Antibody Fv variants against thiamine biosynthesis protein ThiS from Termititenax

Target sequence: MKITLNGQPQEIADGLNIQSLIEQLNLTSQALVVEYNDTILQQEDWPKTVLSENDRLELIKFCGGG

Starting Fv, with heavy and light chains each numbered sequentially: VH: EVQLVESGGGLVQPGGSLRLSCAASGFDFKRYLIHWVRQAPGKGLEWVASILALVNTPSYADSVKGRFTISADTSKNTAYLQMNSLRAEDTAVYYCAREKLRPVSFDGSDVSYGADYWGQGTLVTVSS VL: DIQMTQSPSSLSASVGDRVTITCRASQSISSDLAWYQQKPGKAPKLLIYSASSLESGVPSRFSGSRSGTDFTLTISSLQPEDFATYYCQQEYSESLTFGQGTKVEIK

Predicted complex (target, then binder):
Amino acid sequence: MKITLNGQPQEIADGLNIQSLIEQLNLTSQALVVEYNDTILQQEDWPKTVLSENDRLELIKFCGGG
Amino acid sequence: EVQLVESGGGLVQPGGSLRLSCAASGFDFKRYLIHWVRQAPGKGLEWVASILALVNTPSYADSVKGRFTISADTSKNTAYLQMNSLRAEDTAVYYCAREKLRPVSFDGSDVSYGADYWGQGTLVTVSS
Amino acid sequence: DIQMTQSPSSLSASVGDRVTITCRASQSISSDLAWYQQKPGKAPKLLIYSASSLESGVPSRFSGSRSGTDFTLTISSLQPEDFATYYCQQEYSESLTFGQGTKVEIK
């Protein structure tokens, strides 16, 4: 299915939640902002939020890997 | 036009408190990392604290943890640095600066952008 | 904290010289390093971000490179306006450490 990630169209697997996508991108140890359809998600909501067709997702770091 | 204007500097005795302001305009304040960076007279740059107003998430240098509090007011496009228990070694020019956030590419990569705009600084002097 | 060690602490050079400043990180920081220029009485100015990317409006005589934990700022042909102090800064960790600075002076 297709979503918008940081303004760019992306194809993703069906049934991913936000937590699973973050793990797929190797971001689990990062300080992240997650904005899902213009709503800032708290970390507790990441595994509960399943991505749908045409969702808008912003994943934003404010420091490096460290 | 991007502007960052620091204010609130002055002379204060050791153990005292002072609040600095960084008034921002010309950009989407809540979506930039705001840094405080200080420079003691004749010395190098030292990062002090950062905040992302969008999620109200601060970070601090070890040298100021427990004494300084960074905050942001998005209705005023202003970041603050509350400085308590001031010491002589806190004497410096205090700059605020902005830095772009790091959108993650689909491959998981990002770019660190650095602070692309700085204010002109406000002087804090901690002396008896 | 990640320590950033700059060398040299100061140097003297003539207009037209090639100048090289080195910054070494105490651990891997990927390419999360910025270079700044500061003139007396002024705020720092960003020159290079992500180790090697040139900031908009910065002359092409400035370049940055990385080899492991060693980072280099190069000025290919020094100009009168380049006499300043230069700082590196790592942005890999939440603790954003600067190097101690390199003062570039007229010979």

All structures and binding outcomes here are computed predictions, and none has been measured.

1. Problem: Heavy Leu33, in CDR-H1, packs against target Phe62. What does heavy p.Leu33Ile do? Solution: The variant ranks about level with the starting design, which remains the parent sequence. Isoleucine keeps the contact, probably because it offers the ring a hydrophobic surface of similar size.

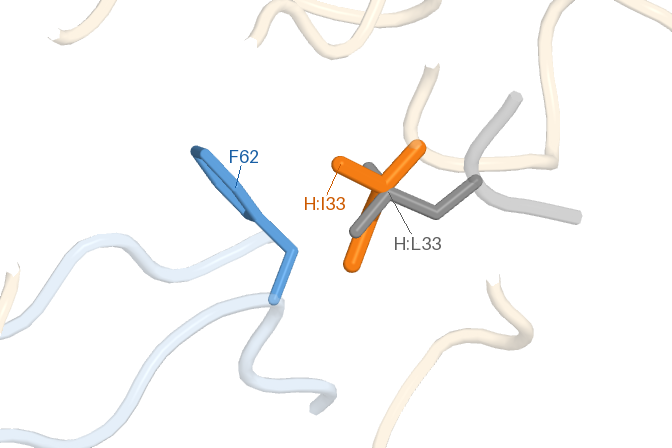
Heavy p.Leu33Ile beside target Phe62, with the old side chain gray, the new one orange and target residues blue. Throughout, dashed lines are the polar contacts of just the one model drawn; only those that persist from model to model count as bonds in the text.

2. Problem: Heavy Asp110, in CDR-H3, packs against target Lys61 and forms a salt bridge with it. How does heavy p.Asp110His fare? Solution: It ranks higher and becomes the parent sequence. Histidine gives up the salt bridge but still packs on the lysine, and heavy Leu101 gains contact with target Phe62. Packing may matter more here than pairing charges.

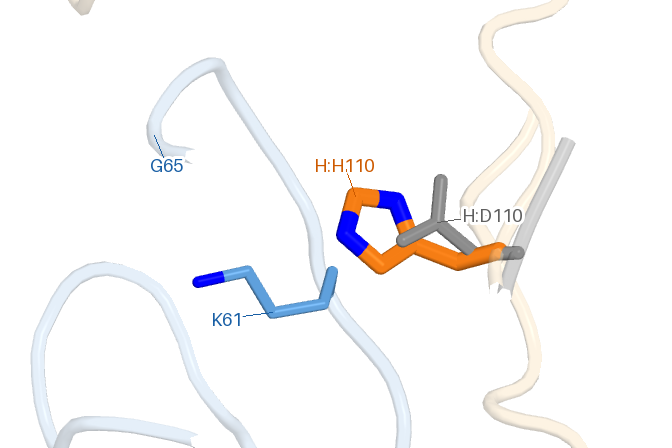
Heavy p.Asp110His with target Lys61 and Gly65.

3. Problem: Heavy Arg31 forms a salt bridge with target Glu35, and heavy Leu54, in CDR-H2, rests on target Ile40. What follows from heavy p.Arg31Tyr/p.Leu54Trp? Solution: The variant ranks far lower, and the complex cannot be modelled with confidence. Losing the positive charge or adding bulky rings could be responsible, but the substitutions cannot be judged separately.

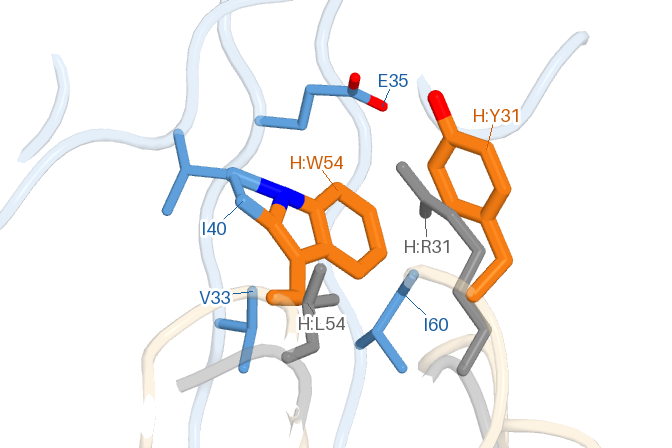
Heavy p.Arg31Tyr/p.Leu54Trp with target Val33, Glu35, Ile40 and Ile60.

4. Problem: Heavy Leu52, in CDR-H2, lies against target Phe62. Where does heavy p.Leu52Phe rank? Solution: Lower than the parent sequence. The new ring touches target Val33 as well as Phe62, and heavy Arg31 adds a salt bridge to target Glu58. These gains do not explain the decline, though the larger side chain may fit less comfortably.

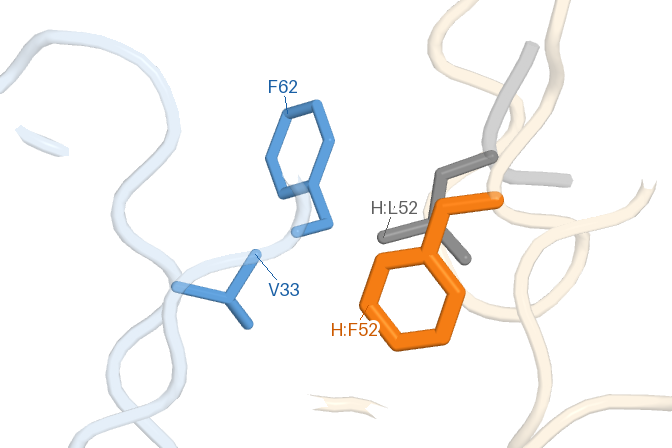
Heavy p.Leu52Phe with target Val33 and Phe62.

5. Problem: Heavy Thr57 contacts target Phe62, while heavy Phe106, in CDR-H3, sits against target Leu5, Gln10 and Ile12. What comes of heavy p.Thr57Ser/p.Phe106Tyr? Solution: The pair ranks higher, and both substitutions enter the parent sequence. Serine keeps its contact. Tyrosine retains the ring's partners and reaches the target helix, packing on Leu25 and hydrogen bonding to Gln24. Its hydroxyl plausibly helps, although this variant cannot divide the credit.

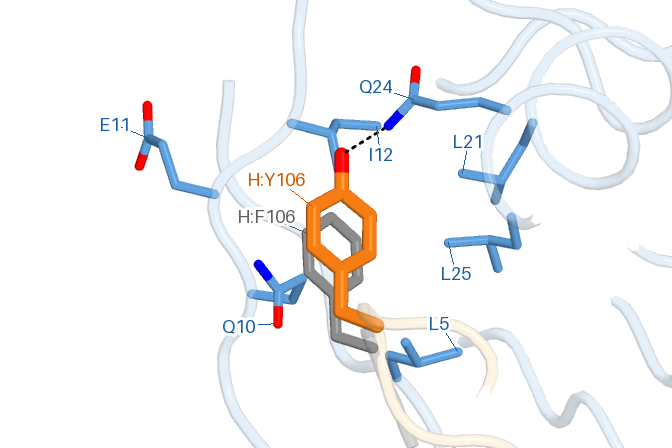
Heavy p.Phe106Tyr among target Leu5, Gln10, Ile12, Leu21, Gln24 and Leu25.

6. Problem: Heavy Arg102, in CDR-H3, pairs its backbone with that of target Lys61 and packs on target Lys61 and Cys63. What is the effect of heavy p.Arg102Glu? Solution: The ranking falls far lower. Glutamate keeps its Lys61 contacts but loses Cys63, and light Tyr92 loses its backbone hydrogen bonds to target Gly64 and Gly65. The shorter, acidic side chain may support the target's C-terminal tail poorly.

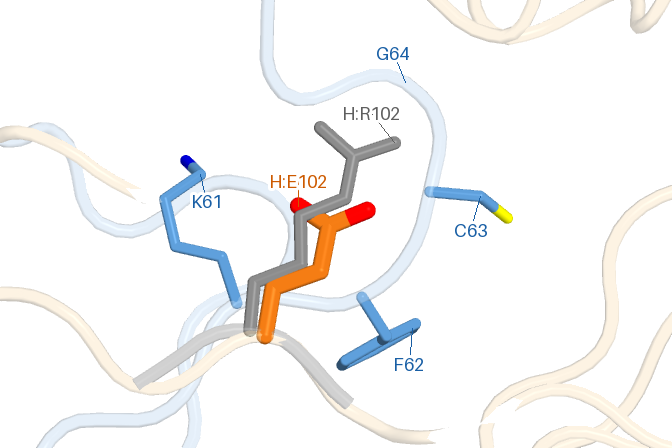
Heavy p.Arg102Glu with target Lys61, Phe62, Cys63 and Gly64.

7. Problem: Heavy Leu33 touches target Phe62, and heavy Tyr106 bonds to target Gln24 while packing on Leu5, Gln10, Ile12 and Leu25. How does heavy p.Leu33Ile/p.Tyr106Phe compare? Solution: This variant ranks lower. Isoleucine holds its contact, but phenylalanine loses target Gln24 and Leu25. Since the isoleucine substitution alone made little difference earlier, the missing hydroxyl is the likelier cause.

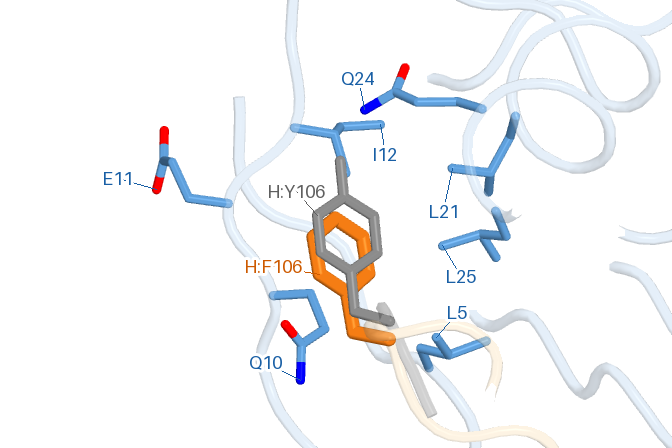
Heavy p.Tyr106Phe among target Leu5, Gln10, Ile12, Leu21, Gln24 and Leu25.

8. Problem: With heavy Leu33 resting on target Phe62, what does heavy p.Leu33Trp bring? Solution: A lower rank than the parent sequence. Tryptophan adds target Cys63, and new polar contacts form elsewhere. However, heavy Leu52 leaves target Phe62, and light Tyr92 loses its backbone bonds to target Gly64 and Gly65. The large indole probably displaces neighboring contacts.

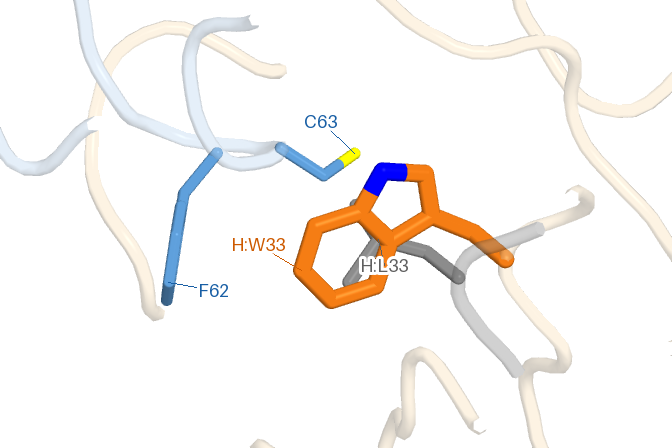
Heavy p.Leu33Trp with target Phe62 and Cys63.

9. Problem: Heavy Val55, in CDR-H2, packs on target Val33, and heavy Tyr106 spans from target Leu5 and Ile12 to Gln24. What happens with heavy p.Val55Tyr/p.Tyr106His? Solution: The variant ranks far lower. Heavy Tyr55 still meets target Val33, but histidine only grazes target Leu5, Gln10 and Leu25 and lacks the Gln24 bond. The smaller, more polar ring may fill this site poorly, though either substitution could contribute.

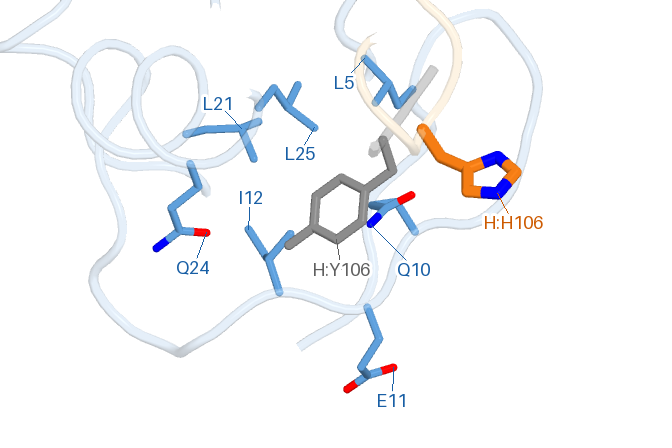
Heavy p.Tyr106His among target Leu5, Gln10, Ile12, Leu21, Gln24 and Leu25.

10. Problem: Heavy Val104, in CDR-H3, makes backbone hydrogen bonds to target Asn6 and Leu59 and packs on Leu27, Leu59, Ile60 and Lys61. How does heavy p.Val104Tyr rank? Solution: Far lower. The backbone bonds survive, but the ring trades target Ile60 and Lys61 for Leu25, and heavy Tyr106 loses target Ile12 and its Gln24 bond. Tyrosine seems too large to fit without disturbing the loop.

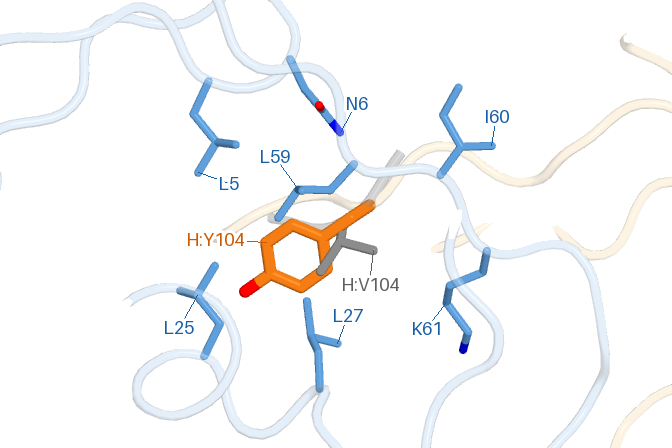
Heavy p.Val104Tyr with target Leu5, Asn6, Leu25, Leu27, Leu59, Ile60 and Lys61.

11. Problem: Heavy Arg102 contacts target Lys61 and Cys63, while light Asp32, in CDR-L1, only brushes target Gly64. What results from heavy p.Arg102Met with light p.Asp32Leu? Solution: Together they rank far lower. Methionine loses target Cys63, leucine finds no lasting partner, and light Tyr92 loses its backbone bond to target Gly64. A looser hold on the tail may again be the cause, but neither substitution is isolated.

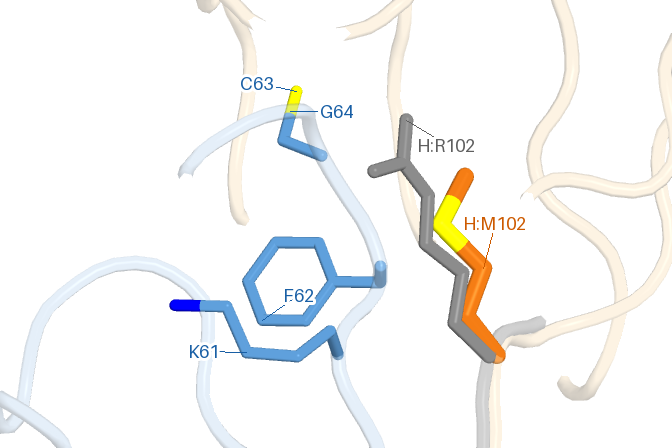
Heavy p.Arg102Met with target Lys61, Phe62, Cys63 and Gly64.

12. Problem: Heavy Arg102 lies along target Lys61 and Cys63. What does heavy p.Arg102Tyr change? Solution: The rank is essentially unchanged, so the parent sequence keeps arginine. Tyrosine preserves the backbone bond and both packing partners, and adds target Phe62. This suggests that reaching Cys63, which glutamate and methionine fail to do, matters more than positive charge.

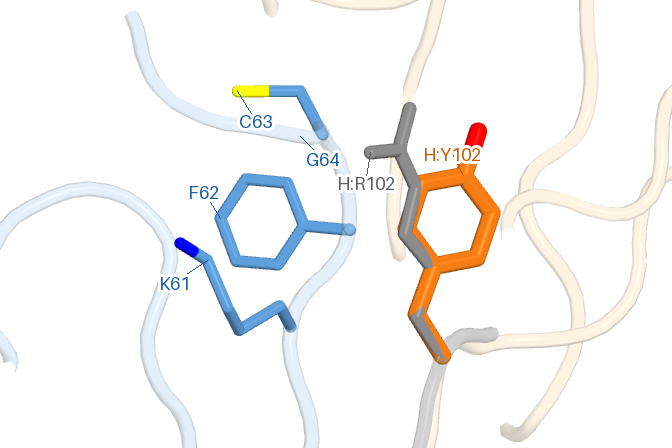
Heavy p.Arg102Tyr with target Lys61, Phe62, Cys63 and Gly64.

13. Problem: Heavy Pro103, in CDR-H3, packs against target Asn6. How does heavy p.Pro103Glu turn out? Solution: It ranks higher and is carried into the parent sequence. Glutamate keeps the Asn6 contact. Heavy Tyr106 gains a hydrogen bond to the backbone of target Ala13 and leaves Leu5, while heavy Val104 leaves target Leu27 and Ile60. Removing proline's backbone constraint may let the loop settle differently.

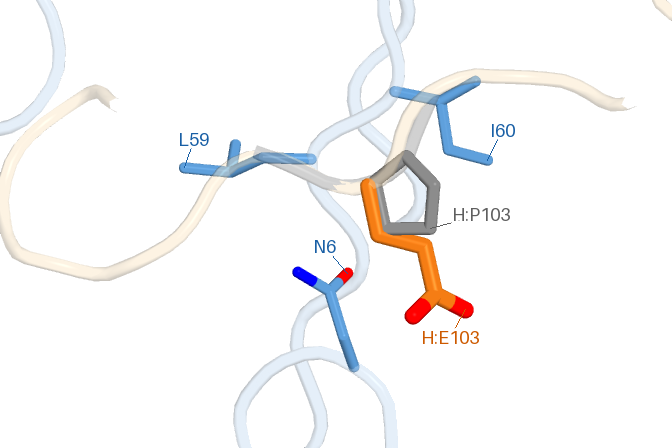
Heavy p.Pro103Glu with target Asn6, Leu59 and Ile60.

14. Problem: Heavy Leu33 and Val55 pack on target Phe62 and Val33, respectively. Where does heavy p.Leu33Glu/p.Val55Ile land? Solution: It ranks far lower. Glutamate adds hydrogen bonds to the backbone of target Cys63 and Gly64, and isoleucine adds target Phe62. Meanwhile heavy Tyr106 loses its bond to target Ala13, and light Tyr92 its bond to target Gly65. Burying a charge beside Phe62 could be costly, although isoleucine may share the blame.

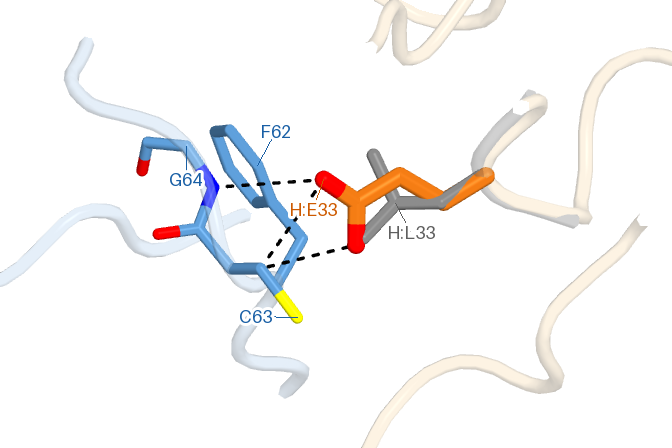
Heavy p.Leu33Glu with target Phe62, Cys63 and Gly64.

15. Problem: Heavy Gly108, in CDR-H3, makes only glancing contact with target Leu25 and Leu27. What does heavy p.Gly108Arg do? Solution: The variant drops far lower in rank. Arginine packs on target Leu25 and Asn26 and bonds to the Leu25 backbone. But heavy Tyr106 loses target Ile12 and Ala13, and heavy His110 leaves target Lys61. The loop probably depends on glycine's small size or flexibility.

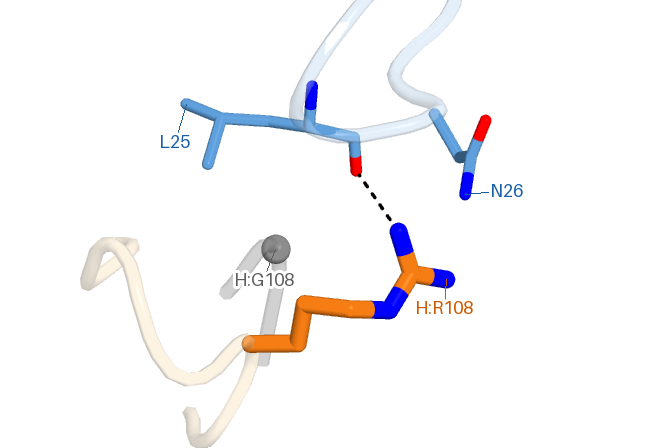
Heavy p.Gly108Arg with target Leu25 and Asn26.

16. Problem: Heavy Ser57 now scarcely reaches target Phe62, and heavy His110 packs on target Lys61 and Gly64. How does heavy p.Ser57Met/p.His110Trp fare? Solution: It ranks lower than the parent sequence. Methionine packs on target Phe62, but tryptophan keeps only Lys61, and heavy Tyr106 loses its bond to target Ala13. Added bulk at either position may shift the fit.

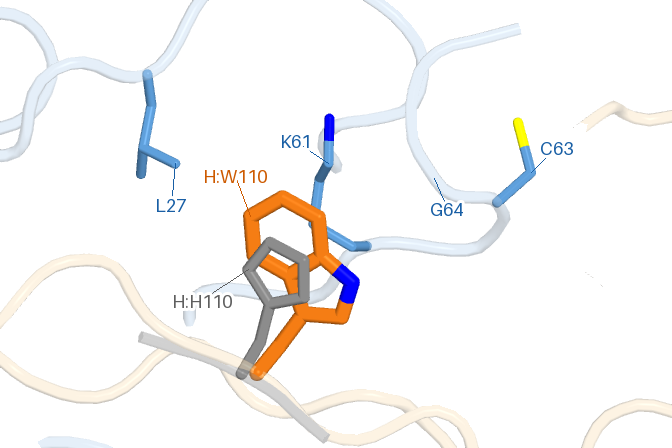
Heavy p.His110Trp with target Leu27, Lys61, Cys63 and Gly64.

The best design is variant 13, carrying heavy p.Thr57Ser/p.Pro103Glu/p.Phe106Tyr/p.Asp110His and an unchanged light chain. It ranks far higher than the starting design, and its interface is predicted with confidence.

Final sequence: VH: EVQLVESGGGLVQPGGSLRLSCAASGFDFKRYLIHWVRQAPGKGLEWVASILALVNSPSYADSVKGRFTISADTSKNTAYLQMNSLRAEDTAVYYCAREKLREVSYDGSHVSYGADYWGQGTLVTVSS VL: DIQMTQSPSSLSASVGDRVTITCRASQSISSDLAWYQQKPGKAPKLLIYSASSLESGVPSRFSGSRSGTDFTLTISSLQPEDFATYYCQQEYSESLTFGQGTKVEIK

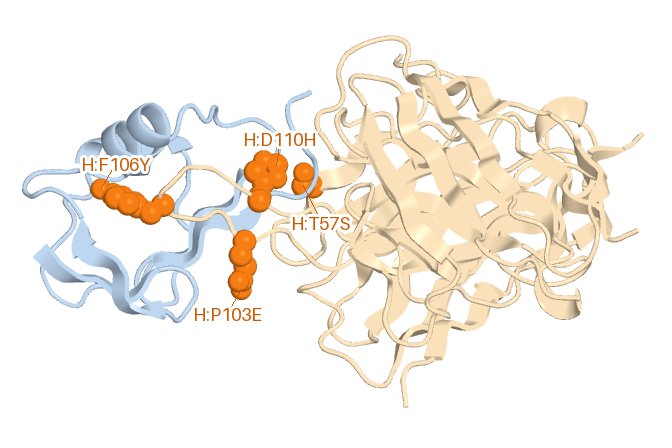
The whole final complex, with the target pale blue, the binder pale orange and side chains that differ from the start as orange spheres.

The predictions favor a binder whose CDR-H3 pairs its backbone with the target strand at Leu59 and Lys61. In that loop they favor a compact valine at heavy 104, glycine at 108 and histidine at 110. Heavy 102 suits arginine or tyrosine, which both reach target Cys63, and heavy 103 does better with glutamate than proline. Tyrosine at heavy 106 combines packing on target Gln10, Ile12 and Leu21 with hydrogen bonds to Gln24 and the Ala13 backbone.

Around target Phe62, Val33 and Ile40, the favored designs keep modest aliphatic side chains at heavy 33, 52, 54 and 55. Heavy Arg31 pairs with target Glu35 and Glu58, while light Glu91 and Tyr92 hold the backbone of the glycine tail. The predictions argue against large rings at heavy 33, 52 and 104, glutamate at 102, arginine at 108, and new contacts that come at the expense of the tail bonds or the seating of heavy Tyr106.